The surface we followed was a mostly helical patch on a CLASP protein from Symbiodinium, where leucines and valines lay among charged side chains. The binder covering it was a nanobody.

Here is the target: MQAPDKAPKTPKKRSLPLQVQDASVFCIQEMILHHPACVADYAEVVASKFFEVSGRAGPDRRLTVGLARALDHLLASIEPLRALEILLPQVSQNFDLLCAALRRLRPEQILEHLNVIVAPIVAAAETDSAETRKAAIFSLVDLYLIVGEDVMSYFRQELSPSQLKLVTLYAERQQCDSKGATVEAD

And here is the starting nanobody: QVQLQESGGGLVQAGDSLRLSCTTSGSSIIGYNMGWFRQAPGEEREFGASIGILGTTDYADSVKGRFTISRDNAKNTVYLQMNSLKAEDTAVYYCAAAKAGRRRIIENFEYWGQGTQVTVSS

Computed backbone of the complex, before any changes:
Amino acid sequence: MQAPDKAPKTPKKRSLPLQVQDASVFCIQEMILHHPACVADYAEVVASKFFEVSGRAGPDRRLTVGLARALDHLLASIEPLRALEILLPQVSQNFDLLCAALRRLRPEQILEHLNVIVAPIVAAAETDSAETRKAAIFSLVDLYLIVGEDVMSYFRQELSPSQLKLVTLYAERQQCDSKGATVEAD
Amino acid sequence: QVQLQESGGGLVQAGDSLRLSCTTSGSSIIGYNMGWFRQAPGEEREFGASIGILGTTDYADSVKGRFTISRDNAKNTVYLQMNSLKAEDTAVYYCAAAKAGRRRIIENFEYWGQGTQVTVSS
Repeated sequence: MQAPDKAPKTPKKRSLPLQVQDASVFCIQEMILHHPACVADYAEVVASKFFEVSGRAGPDRRLTVGLARALDHLLASIEPLRALEILLPQVSQNFDLLCAALRRLRPEQILEHLNVIVAPIVAAAETDSAETRKAAIFSLVDLYLIVGEDVMSYFRQELSPSQLKLVTLYAERQQCDSKGATVEAD
Repeated sequence: QVQLQESGGGLVQAGDSLRLSCTTSGSSIIGYNMGWFRQAPGEEREFGASIGILGTTDYADSVKGRFTISRDNAKNTVYLQMNSLKAEDTAVYYCAAAKAGRRRIIENFEYWGQGTQVTVSS
């Protein structure tokens, strides 16, 4: 007997008219704002829907400000590793959310899963979109700023020379600006 | 394409332990949420356990505390350690993989193994 795991025919899903889709997404956004804990069990489904809607405008299309804000609110109510698991498959649409989730982790948690975290970001750094490549590089900068030198042996193996140079340059620039501008004035 | 192969099923007595394995070929499991579902005779396939790409786990209430899902990405293998087995655990156990989606919902899993029979005699 064959496994019953797939339907013999999957109809091509045709999207609802755009206005109707927006109304359904708006209702989900409102549920998140009022009851994030109750929606938390559905975080994967909600995120998948948000990425699907945005992805119709292009494969690297970022979430709109409203969807990103709602999803950020929902993901803050769940464990950061689970939030990261939701975000990593669609990094090109969510780099700001990805970085927010990474900042919630201890450096040891990042180091433990470094290959799973870095691989999709590096893939995004090699796409045709200059905007996506730039955002990916700044996500790697954030990883370095969170973890420190322990991540650099991995970066030297996985990043191109130009990518590594950019990450190093921007990380040093951000650390220098932070130390020189604000703390000394006090 | 991800191809999944379960192993480790068999006949055991109530109270025994059993460890199922699911090995993938053709692709790495690193990017997949992995799950174990089960189907008892005459019943619909139901969620048992799942493990995410970063190791977070989720369990059906009926197996929580008795079953442990784990993954070894280097060996492309997912395990289900089943302790304190009961007659009601008798089922065909299926390994499944999903890129994204809710980890309890059968429709979100794209790839399935052929299943392995677990029979618990009382």

Every structure and every effect of a change was computed, and none was measured. Residues were numbered sequentially along each chain, without an antibody scheme.

## Mutant 1: L54T+G55A+E110R

In the binder's CDR2, Leu54 nestled among target Leu81, Leu84, Glu85, Leu88, His113 and Val116. Its backbone and that of neighbouring Gly55 hydrogen-bonded to target Glu85, while CDR3's Glu110 had no steady contact.

After L54T+G55A+E110R, predicted binding fell sharply, and the start remained the current lead. No reliable pose emerged. Shrinking the leucine or crowding the glycine's position might explain this, but neither was tested alone.

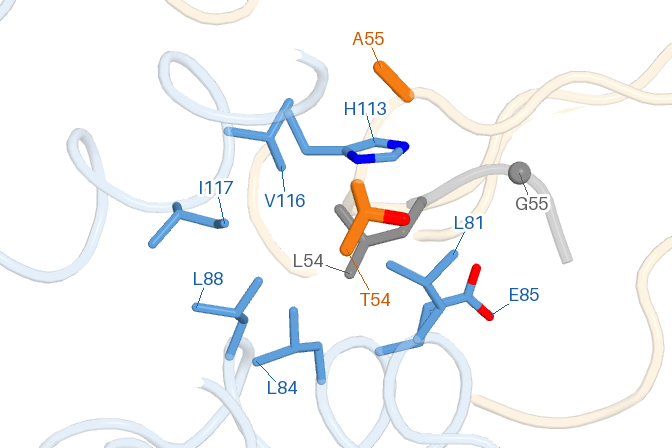
L54T+G55A near target Leu81, Glu85, Leu88 and Val116, with old side chains gray, new ones orange and target residues blue. Each close-up shows one of several predicted models, with close polar atoms joined by dashes; the text goes by what most predictions agree on, which may be fewer bonds.

## Mutant 2: N33D

Asn33, in CDR1, had no lasting contact with the target. Binding was modelled for N33D, which helped, and this mutant became the current lead.

Asp33 found no steady partner either. The binder shifted and its Arg102 left target Val45, but the contacts did not explain the gain.

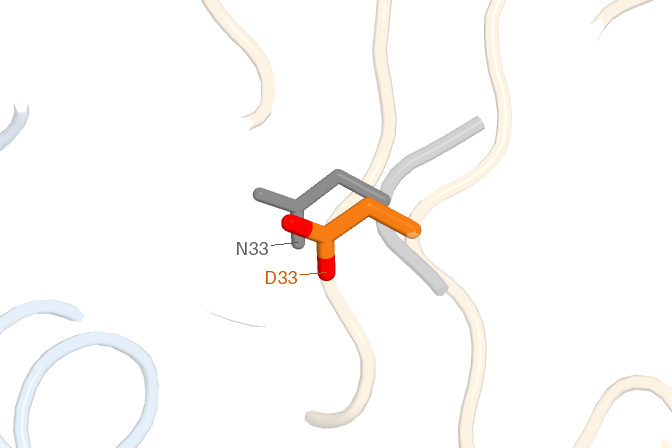
N33D, with no target residue close enough to draw.

## Mutant 3: I53Y+E110Q

CDR2's Ile53 rested against target Glu85, Leu88 and Val116, while binder Glu110 still lacked a partner. When I53Y+E110Q was made, predicted binding went up, and both changes were carried forward.

Tyr53 lost Leu88, kept the other contacts and hydrogen-bonded to the backbone of Glu85. In the shifted pose, binder Arg102 lay against target Asp41, Glu44 and Val45. Either change could have been responsible.

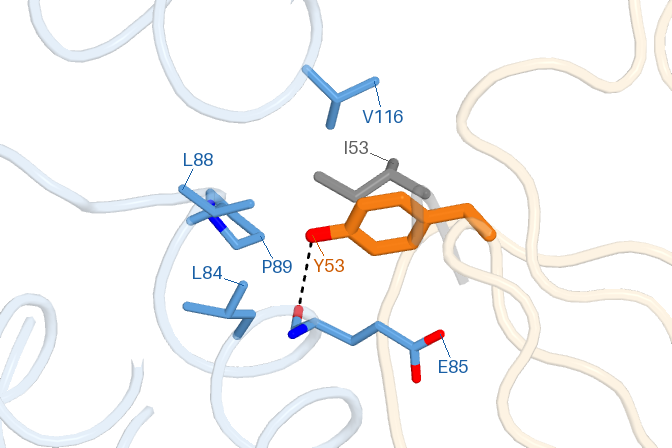
I53Y beside target Glu85, Leu88 and Val116.

## Mutant 4: Q110E

Binder Gln110, which touched nothing steadily on the target, reverted to glutamate. With Q110E, the binder was predicted to hold less tightly, so glutamine stayed.

Binder Arg102 lost target Asp41 and Val45, while binder Arg104 formed a salt bridge with Asp41. Glu110 itself made no steady contact, so glutamine's advantage was probably indirect, perhaps through the shape of CDR3.

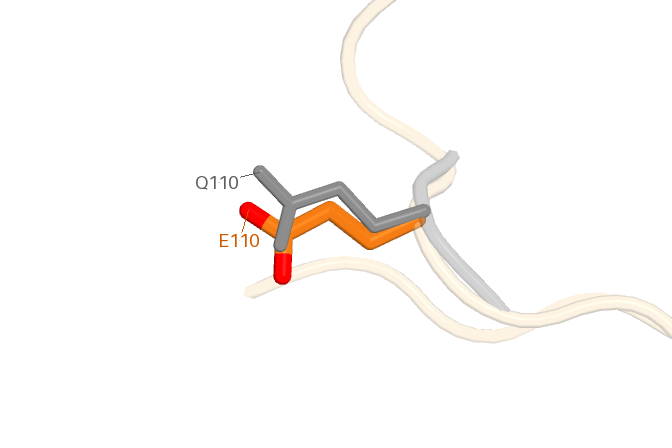
Q110E, with the old binder laid onto the new pose and no target residue near enough to draw.

## Mutant 5: A98V

Ala98, at the start of CDR3, had no stable target contact. In the modelled complex, A98V was an affinity-reducing change, and the current lead stood.

Val98 gained no partner, but the pose moved. Binder Arg102 lost its contacts, binder Arg103 reached target Asp41 and Glu44, and binder Asp33 approached target Glu85. That meeting of negative charges may have been costly.

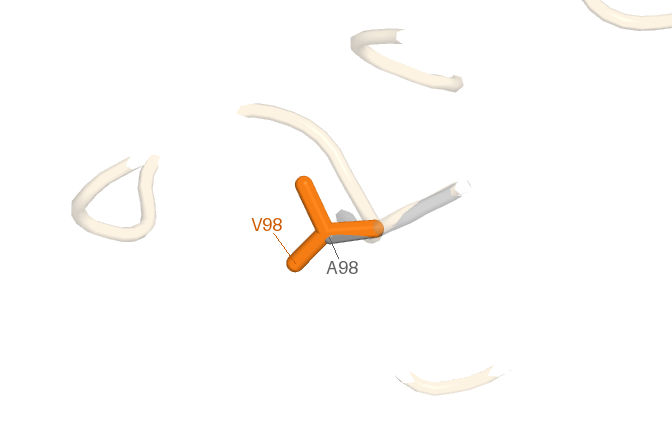
A98V, with the old binder overlaid on the new pose and no target residue within drawing range.

## Mutant 6: Y53I+I106E

Binder Tyr53 touched target Glu85 and Val116, whereas CDR3's Ile106 had no steady contact. Predicted binding after Y53I+I106E was reduced, and the pair was set aside.

Ile53 regained target Leu88 and bonded to Glu85 through its own backbone, Glu106 found no partner, and binder Arg102 lost target Asp41. These exchanges gave no clear reason for the decline.

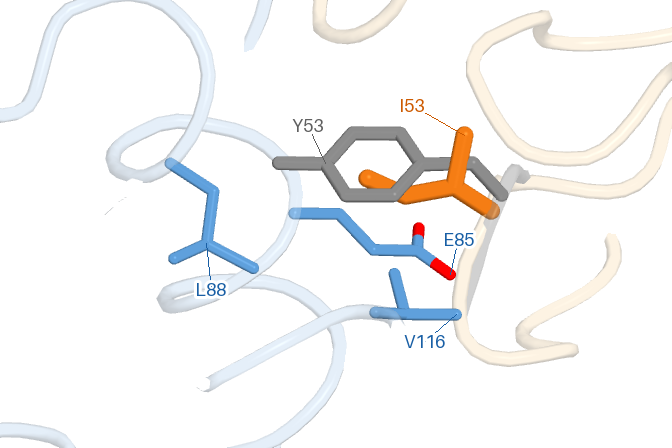
Y53I near target Glu85, Leu88 and Val116, with the old binder laid onto the new pose.

## Mutant 7: Y53I+A98V+I106E

This mutant combined the previous two. Of the binder residues replaced, only Tyr53 steadily touched the target, at Glu85 and Val116. Binding was computed for Y53I+A98V+I106E, which helped, and all three changes entered the current lead.

Ile53 again met target Leu88 and bonded to Glu85, while Val98 and Glu106 made no steady contact. Binder Asp33, though near Glu85, now formed a salt bridge with target Arg82. Binder Arg102 traded its earlier contacts for a backbone hydrogen bond to that same arginine. Two separately unfavorable steps thus worked together, possibly by settling the loops around Arg82.

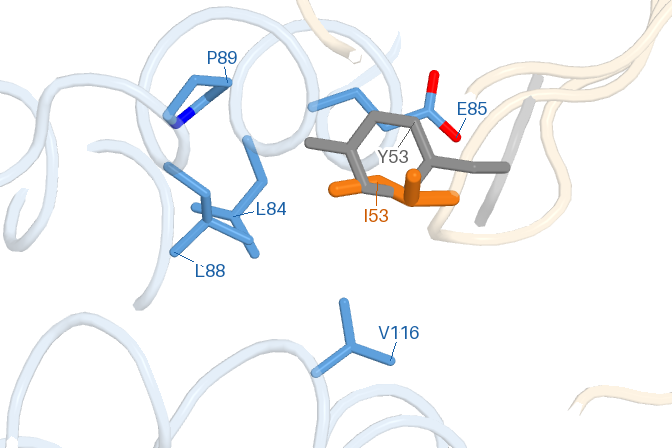
Y53I among target Leu84, Glu85, Leu88, Pro89 and Val116.

## Mutant 8: T56F+R102Y

CDR2's Thr56 lay against target Leu81, Arg82 and Glu85, bonding to Glu85 through both backbone and side chain. Binder Arg102 held Arg82 through its own backbone. Once T56F+R102Y was made, predicted binding went down, and neither change was kept.

Phe56 preserved the packing and backbone bond but had no hydroxyl to offer Glu85. Tyr102 lost contact, and binder Asp33 lost its salt bridge. Any of these polar losses could have mattered.

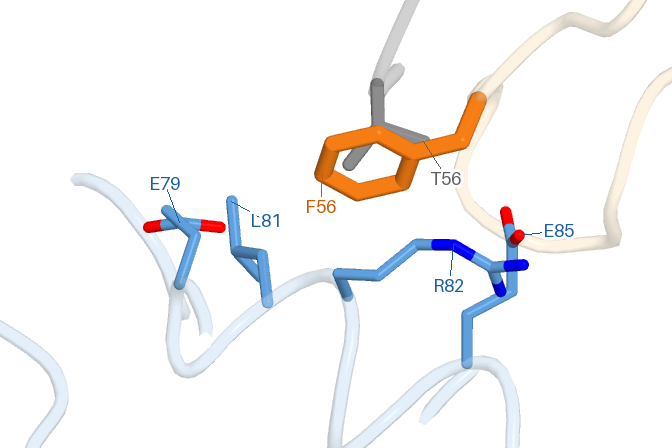
T56F beside target Leu81, Arg82 and Glu85.

## Mutant 9: D33S+R103L

Binder Asp33 paired with target Arg82, and CDR3's Arg103 leaned on target Glu44 and Val45. With D33S+R103L, the binder was expected to bind far less tightly, and the mutant was dropped.

Leu103 kept the arginine's contacts, but Ser33 had none. Binder Arg102 also lost Arg82, and binder Arg104 lost a salt bridge to target Glu85. The broken polar network seemed the likeliest cause.

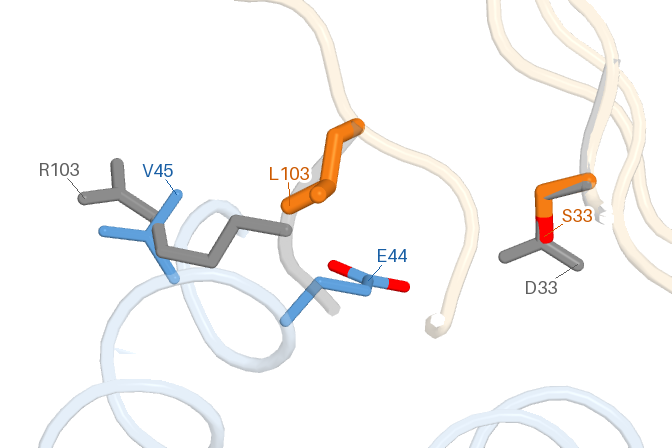
D33S+R103L with target Glu44 and Val45, the old binder laid onto the new pose.

## Mutant 10: I30F

Ile30, in CDR1, touched target Val116. For the modelled complex, I30F lowered affinity, so isoleucine stayed.

Phe30 reached further, covering target Asn115, Val116 and Ala119, yet binder Asp33 and Arg102 both let go of target Arg82. The extra packing apparently came at the expense of more useful polar bonds.

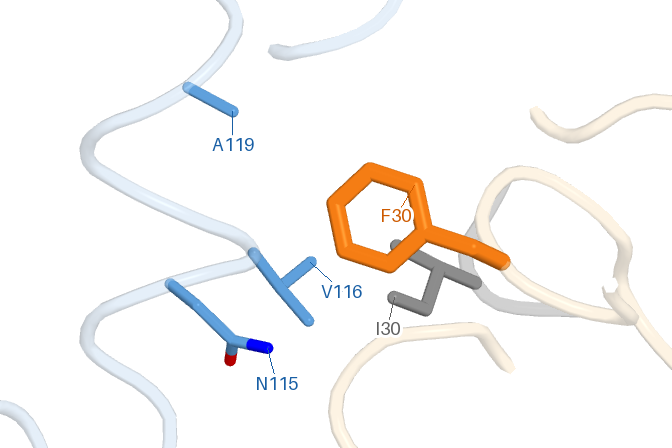
I30F against target Asn115, Val116 and Ala119.

## Mutant 11: G101R

CDR3's Gly101 only grazed target Glu44, Arg82, Glu85, Ile86 and Pro89. Predicted binding after G101R was greatly reduced, and the current lead remained.

The binder adopted a different pose, with Arg101 just brushing target Pro89 and Gln90. The earlier arrangement probably had no room for a long side chain.

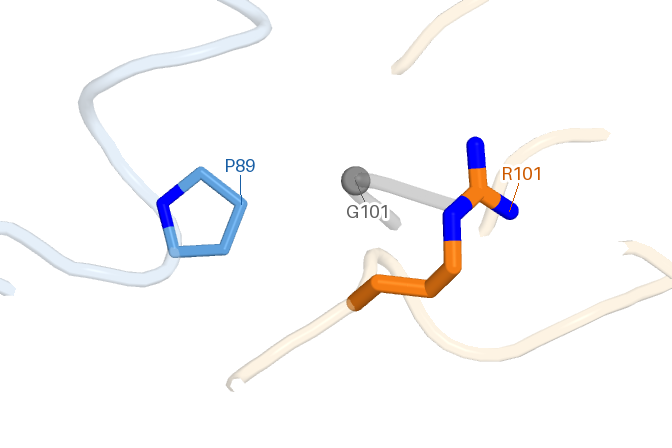
G101R near target Pro89, with the old binder overlaid on the new pose.

## Mutant 12: G101F

The same lightly touching glycine next became phenylalanine. Binding was modelled for G101F, which hurt badly, so glycine was retained.

Phe101 settled against target Ser48, Phe51 and Pro89, but the binder shifted and its Asp33 and Arg102 lost target Arg82. With both a charged and an aromatic replacement failing, bulk or lost backbone flexibility looked like the problem.

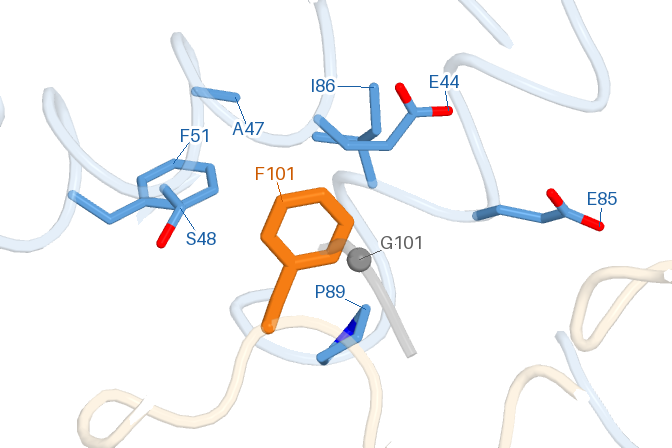
G101F near target Ser48, Phe51 and Pro89.

## Mutant 13: I53L+R104N

Binder Ile53 touched target Glu85, Leu88 and Val116, while binder Arg104 paired with Glu85 close to target Arg82. When I53L+R104N was made, predicted binding dropped steeply, and both were discarded.

Leu53 lost Leu88 and the backbone bond to Glu85. Asn104 merely skimmed target Glu44 and Arg82, and binder Arg102 lost its bond. A loosened hold on Glu85 was a plausible cause, through either change or both.

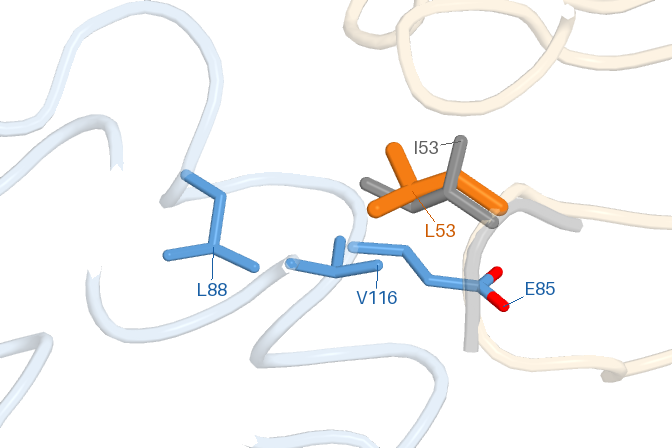
I53L beside target Glu85, Leu88 and Val116.

## Mutant 14: L54N+T56A+R103Q

Binder Leu54 sat in the target's leucine-rich patch, its backbone bonded to target Glu85 and His113. Binder Thr56 also held Glu85, and binder Arg103 touched target Glu44 and Val45. With L54N+T56A+R103Q, the binder was predicted to bind much less tightly, leaving the current lead in place.

No dependable pose remained. As in the first mutant, a polar residue had replaced Leu54, suggesting that its hydrophobic packing mattered, although other changes accompanied it both times.

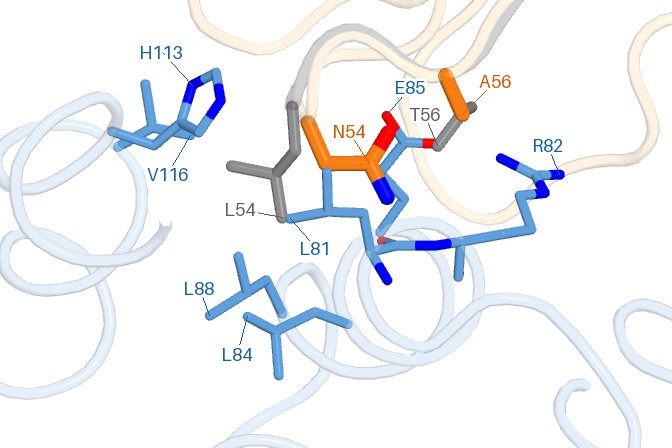
L54N+T56A near target Leu81, Glu85, Leu88 and His113, with the mutant laid onto the earlier pose.

## Mutant 15: D33S

Binder Asp33, the partner of target Arg82, was now replaced alone. In the computed complex, D33S was a strongly affinity-reducing change, and aspartate stayed.

Ser33 made no steady contact, and binder Arg102 and Arg104 again lost their bonds to target Arg82 and Glu85. So R103L was not needed for that damage. The negative charge probably organized this cluster of arginines.

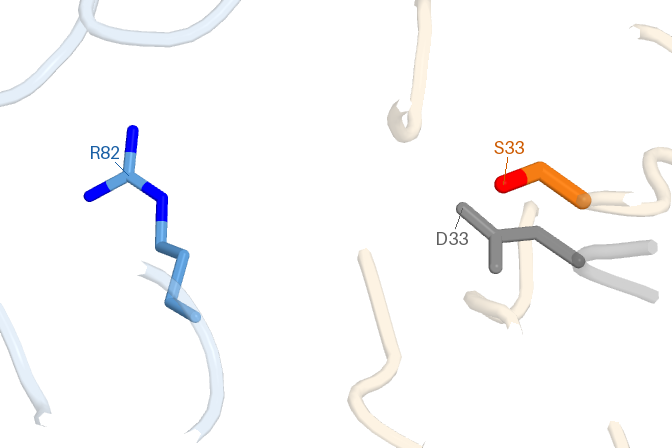
D33S beside target Arg82.

## Mutant 16: G52W

Gly52, in CDR2, made only glancing contact with target Glu85. After G52W, predicted binding was much weaker, and the change was rejected.

Trp52 pressed against target Arg82 and Glu85. Binder Arg104 gained a salt bridge to target Glu44, but binder Asp33 lost Arg82 and binder Ile53 lost its backbone bond to Glu85. The large ring probably crowded the polar core.

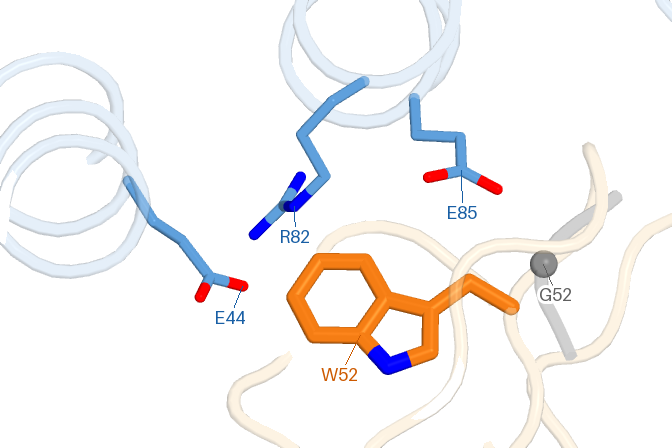
G52W with target Glu44, Arg82 and Glu85.

## The resulting design

The best design was mutant 7, which differed from the start by N33D+A98V+I106E+E110Q. It had a confidently modelled interface and was predicted to bind far better than the start.

Its sequence was: QVQLQESGGGLVQAGDSLRLSCTTSGSSIIGYDMGWFRQAPGEEREFGASIGILGTTDYADSVKGRFTISRDNAKNTVYLQMNSLKAEDTAVYYCAAVKAGRRRIEENFQYWGQGTQVTVSS

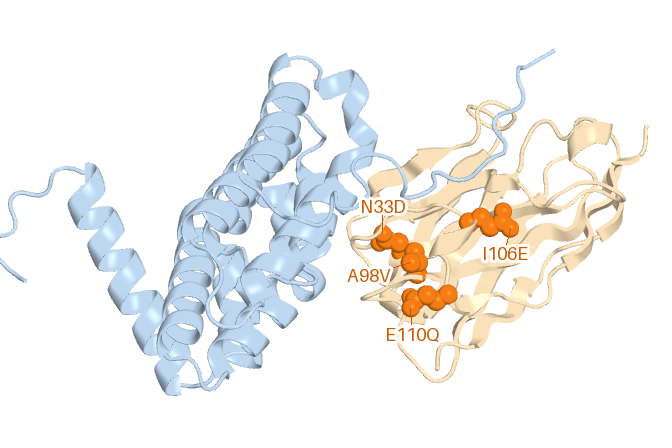
The whole final complex, with the target pale blue, the binder pale orange and side chains differing from the start as orange spheres.

The predictions favored a binder that covered the target's hydrophobic patch around Leu88 and Val116 with aliphatic side chains, here Ile30, Ile53 and Leu54. They favored surrounding target Glu85 with the backbone of binder residues 53 to 56, the Thr56 hydroxyl and the positive charge of Arg104. Target Arg82 was best met by the binder's acidic Asp33 and the backbone of its Arg102. Outside the direct contacts, binder Gln110 beat glutamate, while Val98 and Glu106 helped in combination with Ile53.

The predictions disfavored bulk at binder Gly52 and Gly101, removal of the Asp33 charge and, less certainly, polar replacements for Leu54. Above all, they disfavored aromatic packing gained at the cost of the bonds to target Arg82.